# A nanobody against the helical face of a Rhodopseudomonas toxin

The surface covered by the nanobody was a largely helical face of a Rhodopseudomonas toxin, where a row of acidic side chains ran beside a hydrophobic patch. All structures and effects on binding described here were computed, and none was measured.

Target sequence: MARKFRLSEQAEADLNSIWRYIASADVRAANGQIDRLTEAMDLLAEAPLAGRARPEFGAQLRSFFLRGYTIFYVVTPGGIEIARVLHERMDIDPADFS

Starting nanobody: QVQLQESGGGLVQPGGSLRLSCAASGRTEGRLAMSWFRQAPGKEREFVAVASWIIDIEFYADSVQGRFTVSRDDAKNTVYLQMNSLKPEDTAVYYCAIRVRIGRFEKYRYWGQGTQVTVSA

In silico complex, binder last:
């Protein structure tokens, strides 16, 4: 069967925050950005090694950059688990993943 | 309401090449990505390659990386899978699938009927 992504609670909250921020000015743009991010997650579930290893933030953590956002994830037996989705201008530290 | 038709399959010797086509018809507004999967007898269907419109990238399964290339012809609503250096283990029915946005957070995947690729001496 097709491999799938799963959102952590933090990643789901990240996506909701991204949507709300953009939607305050443009709902169609907000929906479009969510589509792009979740499409990247679908593709990463099928090809998990397309992202970079990020051991400085977590031993099994990987990242994928897309249009101003970085998707952080780990590989699972059934696909991937999305840990966080952070904007490029945010400072990133290991506590973002604990 | 998208219909997909694969073509280009056939019998080929090891080391040979084939080019598969997947033509989409019907309403394709909201298309996100088109993928190739394959299924050999007695095995689960597995991912082969994807071309994404919305993020403008292509991905490949490790087993085909460097041998297969996915490409698009948007004017014809068609994607292609160029398969080079074919091996007996590439023998399978190849399916295309298209993912389409149908709601705010809802997506749907439509599947083609499949085309047989057989690689044997």
């Amino acid at each position: 069967m097709a491999r799938k992504f799963r959102l952590s609670e933090q990643a789901e909250a990240d996506l909701n925050s991204i949507w709300r921020y953009i939607a305050s000015a443009d709902v169609r743009a907000a929906n479009g950005q969510i589509d792009r991010l979740t499409e990247a997650m679908d593709l990463l579930a099928e090809a998990p090694l397309a992202g970079r290893a990020r051991p400085e933030f977590g031993a099994q953590l990987r990242s994928f950059f897309l249009r101003g956002y970085t998707i952080f994830y780990v590989v699972t037996p059934g696909g991937i688990e999305i840990a966080r989705v952070l904007h490029e201008r945010m400072d990133i530290d290991p506590a973002d993943f604990s | 309401q998208v219909q997909l038709q694969e073509s280009g399959g056939g019998l080929v010797q090891p080391g040979g090449s084939l080019r598969l086509s997947c033509a989409a018809s019907g309403r394709t507004e909201g298309r996100l990505a088109m993928s190739w999967f394959r299924q050999a007898p007695g095995k689960e269907r597995e991912f082969v390659a994807v071309a994404s419109w919305i993020i403008d990238i292509e991905f490949y399964a490790d087993s085909v990386q460097g041998r297969f290339t996915v490409s698009r012809d948007d004017a014809k609503n068609t994607v292609y899978l160029q398969m080079n250096s074919l091996k007996p283990e590439d023998t399978a029915v190849y399916y295309c699938a298209i993912r389409v946005r149908i709601g705010r957070f809802e997506k749907y995947r439509y599947w083609g009927q499949g085309t047989q690729v057989t690689v044997s001496a």

Residues are numbered sequentially along each chain, without an antibody numbering scheme. In the starting model, CDR2 residues I55 and F59 lay on the toxin's hydrophobic patch around L43, while CDR3 residues R99, R101 and K107 paired with its acidic D35, E39 and D42. Each round mutated the incumbent, the best nanobody so far, which was retained unless a variant outranked it.

## The hydrophobic patch and the acidic row

In round 1, I55T, F59P and R99Q ranked far worse than the start. No reliable pose emerged, so only the earlier contacts offered clues. I55 and F59 had both covered toxin L43, and R99 had formed salt bridges with toxin E39 and D42. Giving up nonpolar surface and charge together probably undermined both parts of the interface.

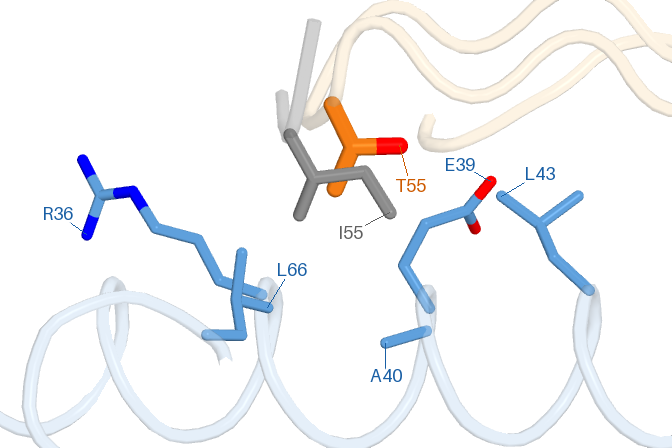
I55T near toxin R36, A40, L43 and L66, with the old side chain gray, the new one orange and target residues blue. Throughout, dashed lines are the polar contacts of just the one model drawn; the text counts only contacts that most of the models share.

Round 2 combined A33L, D56G, K107R and R109K for a large predicted gain, and became the incumbent. The pose shifted. Where alanine had only grazed toxin E39, L33 rested against toxin D42 and L43, and K109 formed a new salt bridge with toxin E46. R107 paired with toxin D42 but lacked the lysine's bonds to T38 and E39. Position 56 made no lasting contact, while nanobody S52 gained a hydrogen bond to toxin E39. Fuller packing and the new pairing with E46 plausibly helped, though no mutation was isolated.

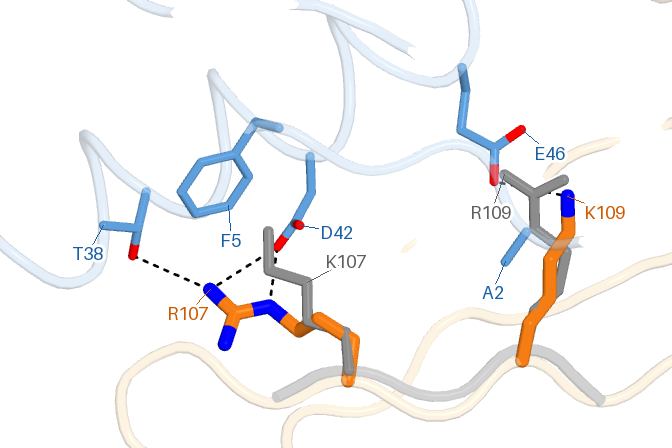
K107R and R109K near toxin A2, T38, D42 and E46, with the old binder laid onto the new pose.

S52V, F59Y, R101N and R107H, in round 3, were predicted to be strongly deleterious. The variant could not be placed reliably. Valine lacked the hydroxyl that S52 had offered toxin E39, and neither asparagine nor mostly neutral histidine was likely to replace the arginines' salt bridges to toxin D35 and D42.

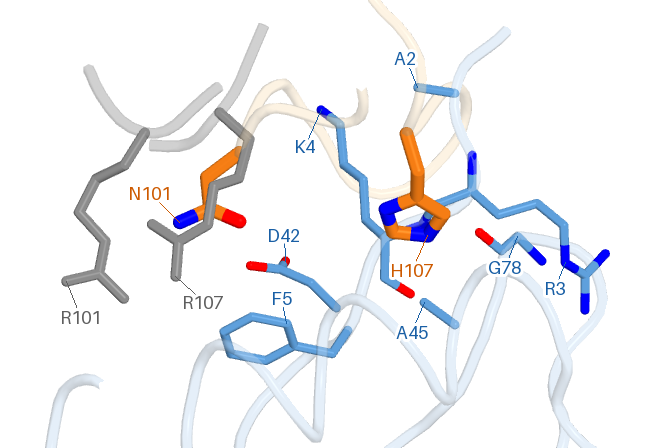
R101N and R107H with toxin R3, F5 and D42, the variant laid onto the earlier pose.

Round 4, with L33N and F59L, also ranked far worse. Its pose was uncertain. Asparagine would have put a polar amide beside toxin L43, and leucine may have covered toxin A47, L49 and A50 less fully than the phenyl ring.

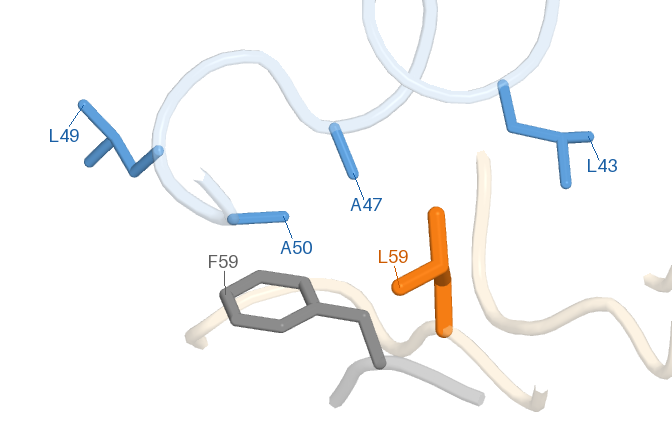
F59L beside toxin L43, A47, L49 and A50.

For S52W and R101T in round 5, the prediction was a large loss. No dependable complex was obtained. Tryptophan may have been too bulky for the serine's place against toxin E39, while short, uncharged threonine could hardly reproduce the bonds from R101 to toxin D35 and T38.

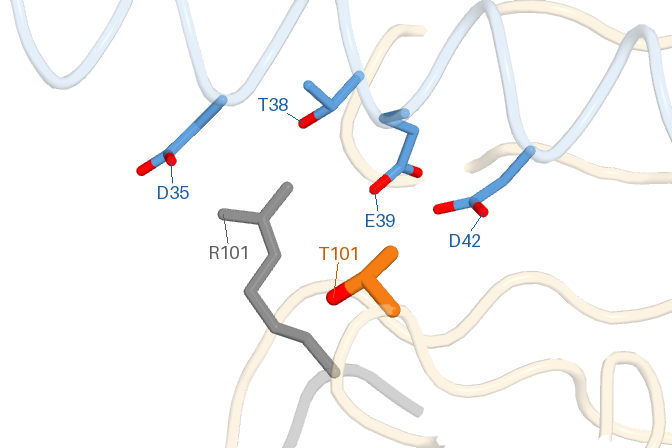
R101T near toxin D35, T38 and E39, the variant laid onto the earlier pose.

In round 6, I54P and F59Y were predicted to impair binding severely. The pose was again unresolved. I54 had scarcely reached toxin E39, so any harm from proline more likely came through the shape of CDR2. Tyrosine would have brought a hydroxyl to the nonpolar toxin residues A47, L49 and A50.

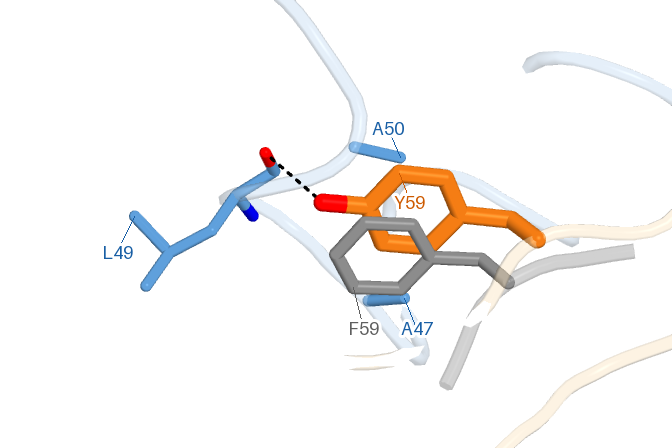
F59Y beside toxin A47, L49 and A50.

## The edges of the site

Round 7 introduced S35G, I55M, F105K and K109Y, and was predicted to bind far worse. In a shifted pose, M55 still lay on the hydrophobic patch, and G35 gave up only a marginal contact with toxin E46. However, K105 lost the phenylalanine's packing against toxin F5, L7 and T38, Y109 lost the salt bridge to toxin E46, and nanobody S52 parted from toxin E39. These losses seemed the likelier causes.

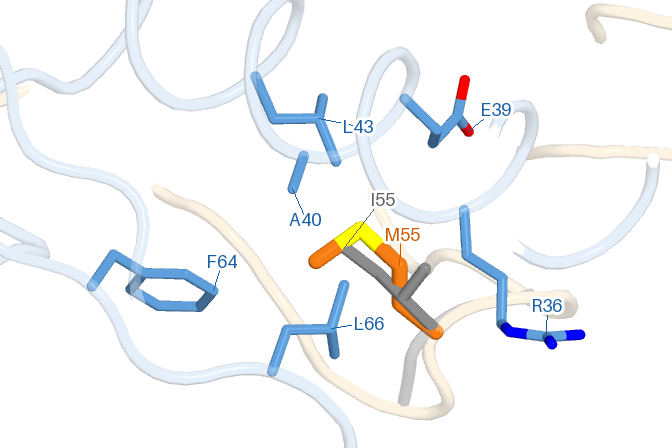
I55M among toxin E39, A40, L43 and L66.

R31H and I55W brought a large predicted loss in round 8. H31 surrendered only faint contacts. W55 reached toxin R67 and hydrogen-bonded to the backbone of R36, but left E39 and A40, which isoleucine had covered. Nanobody F105 also lost toxin F5, suggesting that the large ring disturbed the fit more widely.

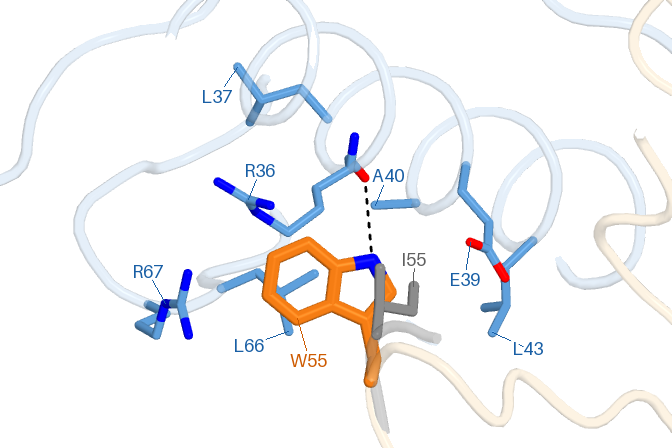
I55W among toxin R36, E39, A40, L66 and R67.

## The centre of the helix and the flanking loops

Round 9, comprising S52E, F59A, R99N and R101H, ranked far below the incumbent. It gave no trustworthy pose. Glutamate at 52 would have faced the like charge of toxin E39, alanine removed the ring at 59, and the arginines that had paired with toxin E46 and D35 were gone.

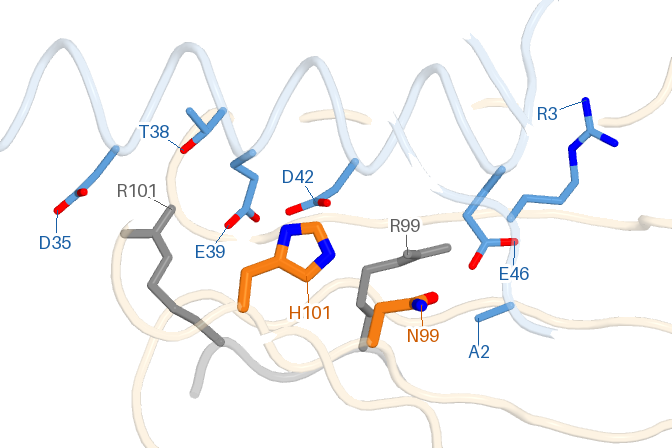
R99N and R101H near toxin D35, D42 and E46, the variant laid onto the earlier pose.

S52N, F59L, R101M and R107K were predicted to be highly deleterious in round 10. The binding mode was undefined. Lysine kept the charge at 107, but methionine could not form the salt bridge to toxin D35. The changes at 52 and 59 may also have loosened the fit against toxin E39 and the hydrophobic patch.

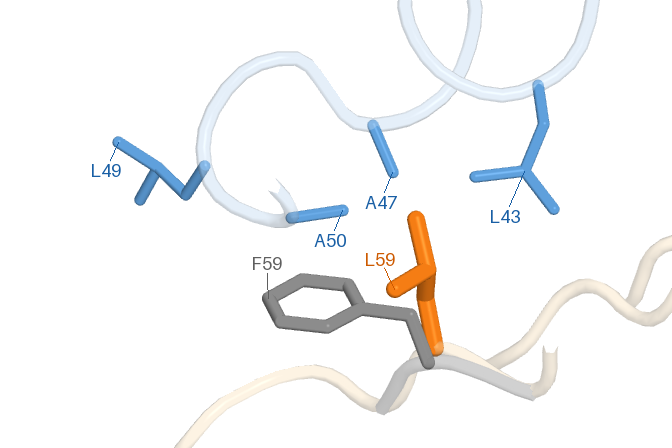
F59L beside toxin L43, A47, L49 and A50, the variant laid onto the earlier pose.

In round 11, E58I and Y108K were predicted to improve binding, and both were carried forward. Neither position made lasting contact with the toxin before or after, so the contacts did not explain the result. Both mutations made the nanobody more positive, which may have suited an acidic surface.

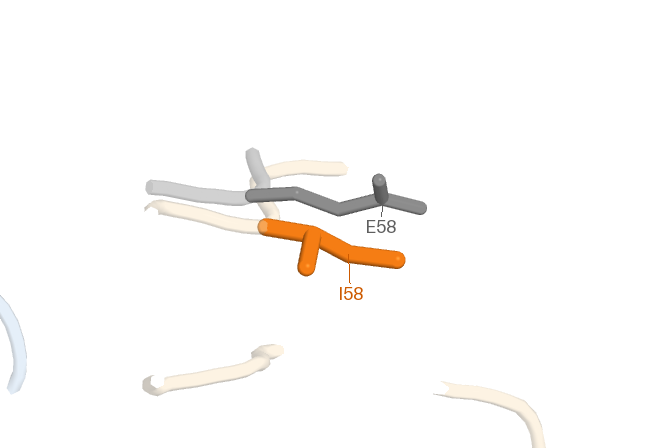
E58I, with no toxin residue close enough to be drawn.

Round 12 tested L33V, V50D, R99G and R101S, which ranked far worse. No credible pose was found. Nanobody L33 and V50 had both touched toxin L43; one was now shorter and the other charged, a poor match for a leucine. The salt bridges to toxin E46 and D35 were also no longer possible.

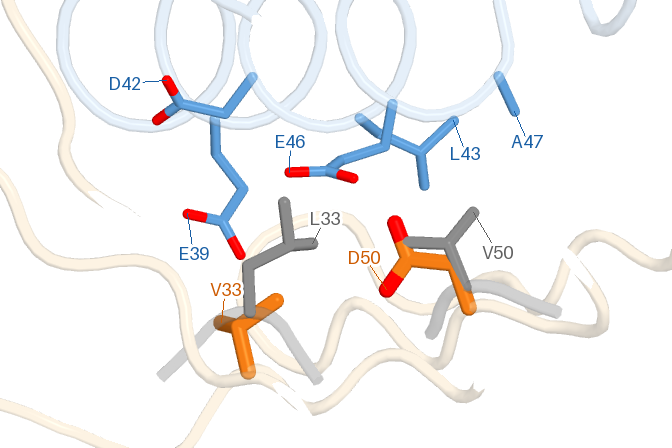
L33V and V50D near toxin D42, L43 and E46, the variant laid onto the earlier pose.

## CDR3 and its CDR1 neighbours

R104Y and R107H gave a predicted loss in round 13. Y104 only brushed toxin I34, where arginine had made no stable contact. H107 stayed against toxin D42, but with a hydrogen bond in place of the salt bridge, and without the bond to toxin T38 that R107 made in the incumbent. The missing charge at 107 was a plausible cause.

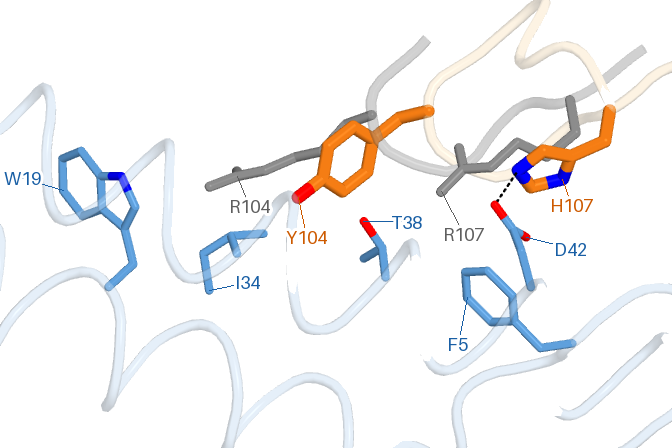
R107H and R104Y near toxin I34, T38 and D42.

With R99L, R104K and R107Y, round 14 was predicted to bind much worse. The pose moved, and position 104 remained out of contact. L99 lay against toxin T38 and D42 instead of pairing with E46, while Y107 traded the salt bridge with toxin D42 for a hydrogen bond to D35. New CDR1 contacts apparently did not compensate.

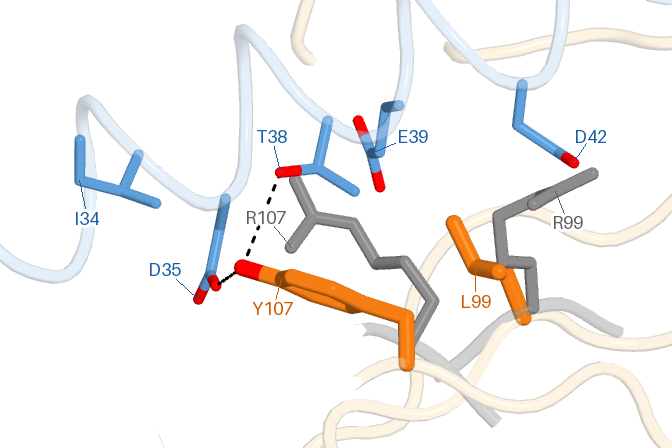
R99L and R107Y near toxin D35, T38 and D42, with the old binder laid onto the new pose.

In round 15, R31Y, L32M, F59G and F105M ranked far worse. Contacts at 31 and 32 hardly changed. G59, however, left toxin A47, L49 and A50, and M105 no longer held toxin F5, L7 and T38. Losing aromatic packing at both ends of the site was the likeliest explanation.

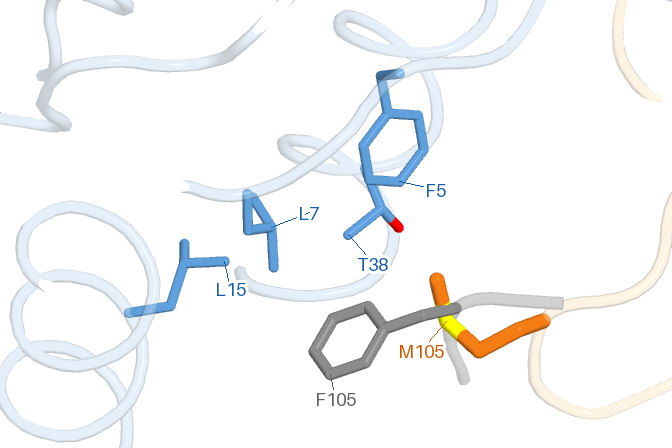
F105M near toxin F5, L7, L15 and T38.

E29S, L32S and R99Y were predicted to be beneficial in round 16, and this variant became the incumbent. Neither serine made lasting contact, although E29S removed another negative charge. Y99 replaced the arginine's salt bridge to toxin E46 with a hydrogen bond and stayed against that residue, which framework F37 and F47 now also touched. This aromatic cluster may have offset the lost charge and the lost contacts with toxin R3 and D42.

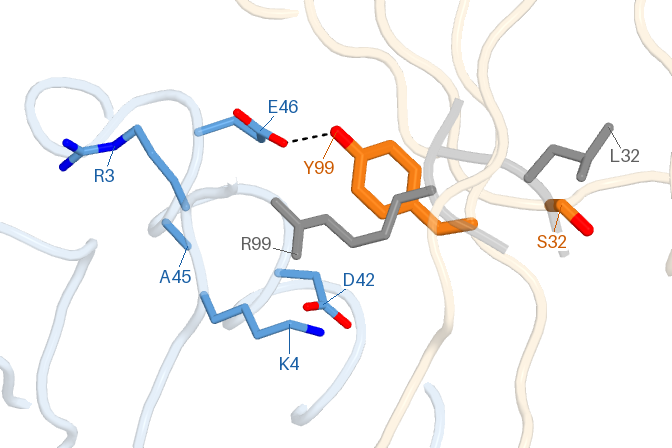
R99Y and L32S with toxin R3, D42 and E46.

Round 17, with L33I, I54L, Y99R and R107K, was predicted to impair binding. I33 and L54 kept their predecessors' partners. R99 formed salt bridges with toxin D42 and E46, but nanobody F47 left E46. In the incumbent, R107 had engaged toxin D35, T38, E39 and D42, whereas lysine kept only D42, perhaps because its amine could not span the network of a guanidinium group.

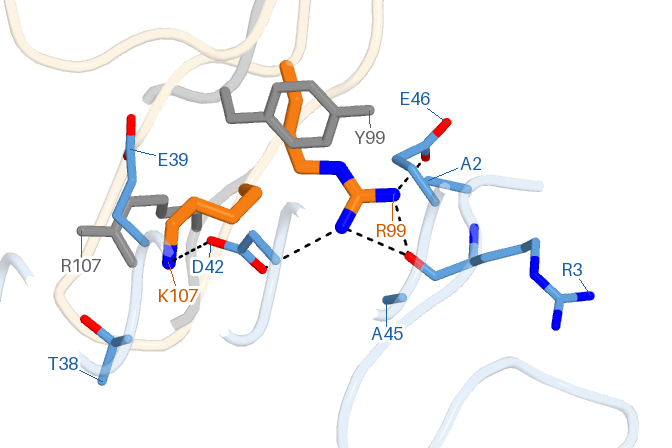
R107K and Y99R near toxin T38, E39, D42 and E46.

## What the toxin surface favoured

The round 16 design was the best overall. It carried the mutations of rounds 2, 11 and 16, ranked far better than the start and had a confidently predicted interface.

Final nanobody: QVQLQESGGGLVQPGGSLRLSCAASGRTSGRSLMSWFRQAPGKEREFVAVASWIIGIIFYADSVQGRFTVSRDDAKNTVYLQMNSLKPEDTAVYYCAIYVRIGRFERKKYWGQGTQVTVSA

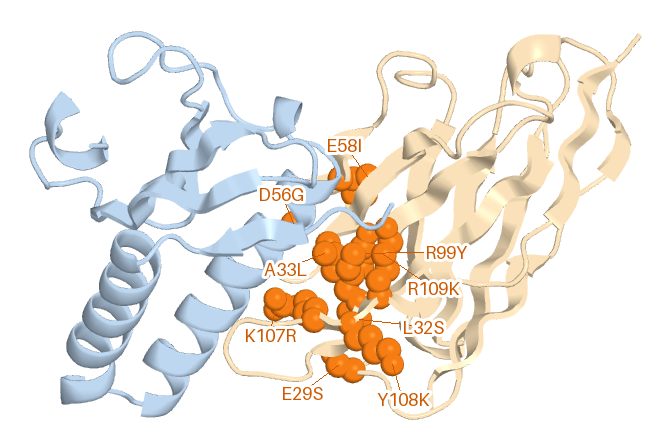
The whole final complex, with the toxin pale blue, the nanobody pale orange and side chains that differ from the start as orange spheres.

Because mutations always came in groups, preferences at single positions remained inferences. Along the toxin's acidic row, the predictions favoured arginine at nanobody position 101 for D35, arginine at 107 for T38, E39 and D42, and lysine at 109 for E46. A small hydrogen-bonding serine at 52 suited toxin E39, and tyrosine at 99 suited toxin E46.

For the hydrophobic patch, they favoured nanobody L33 and V50 against toxin L43, I55 against toxin A40 and L66, and F59 against toxin A47, L49 and A50. At the other end, F105 covered toxin L7, L15 and I34. Every variant that replaced S52, I55, F59, R101 or F105 ranked far worse. The predictions thus argued against removing either phenyl ring, adding bulk at 52 or 55, placing polar groups on the hydrophobic patch, and neutralising positions 101, 107 or 109.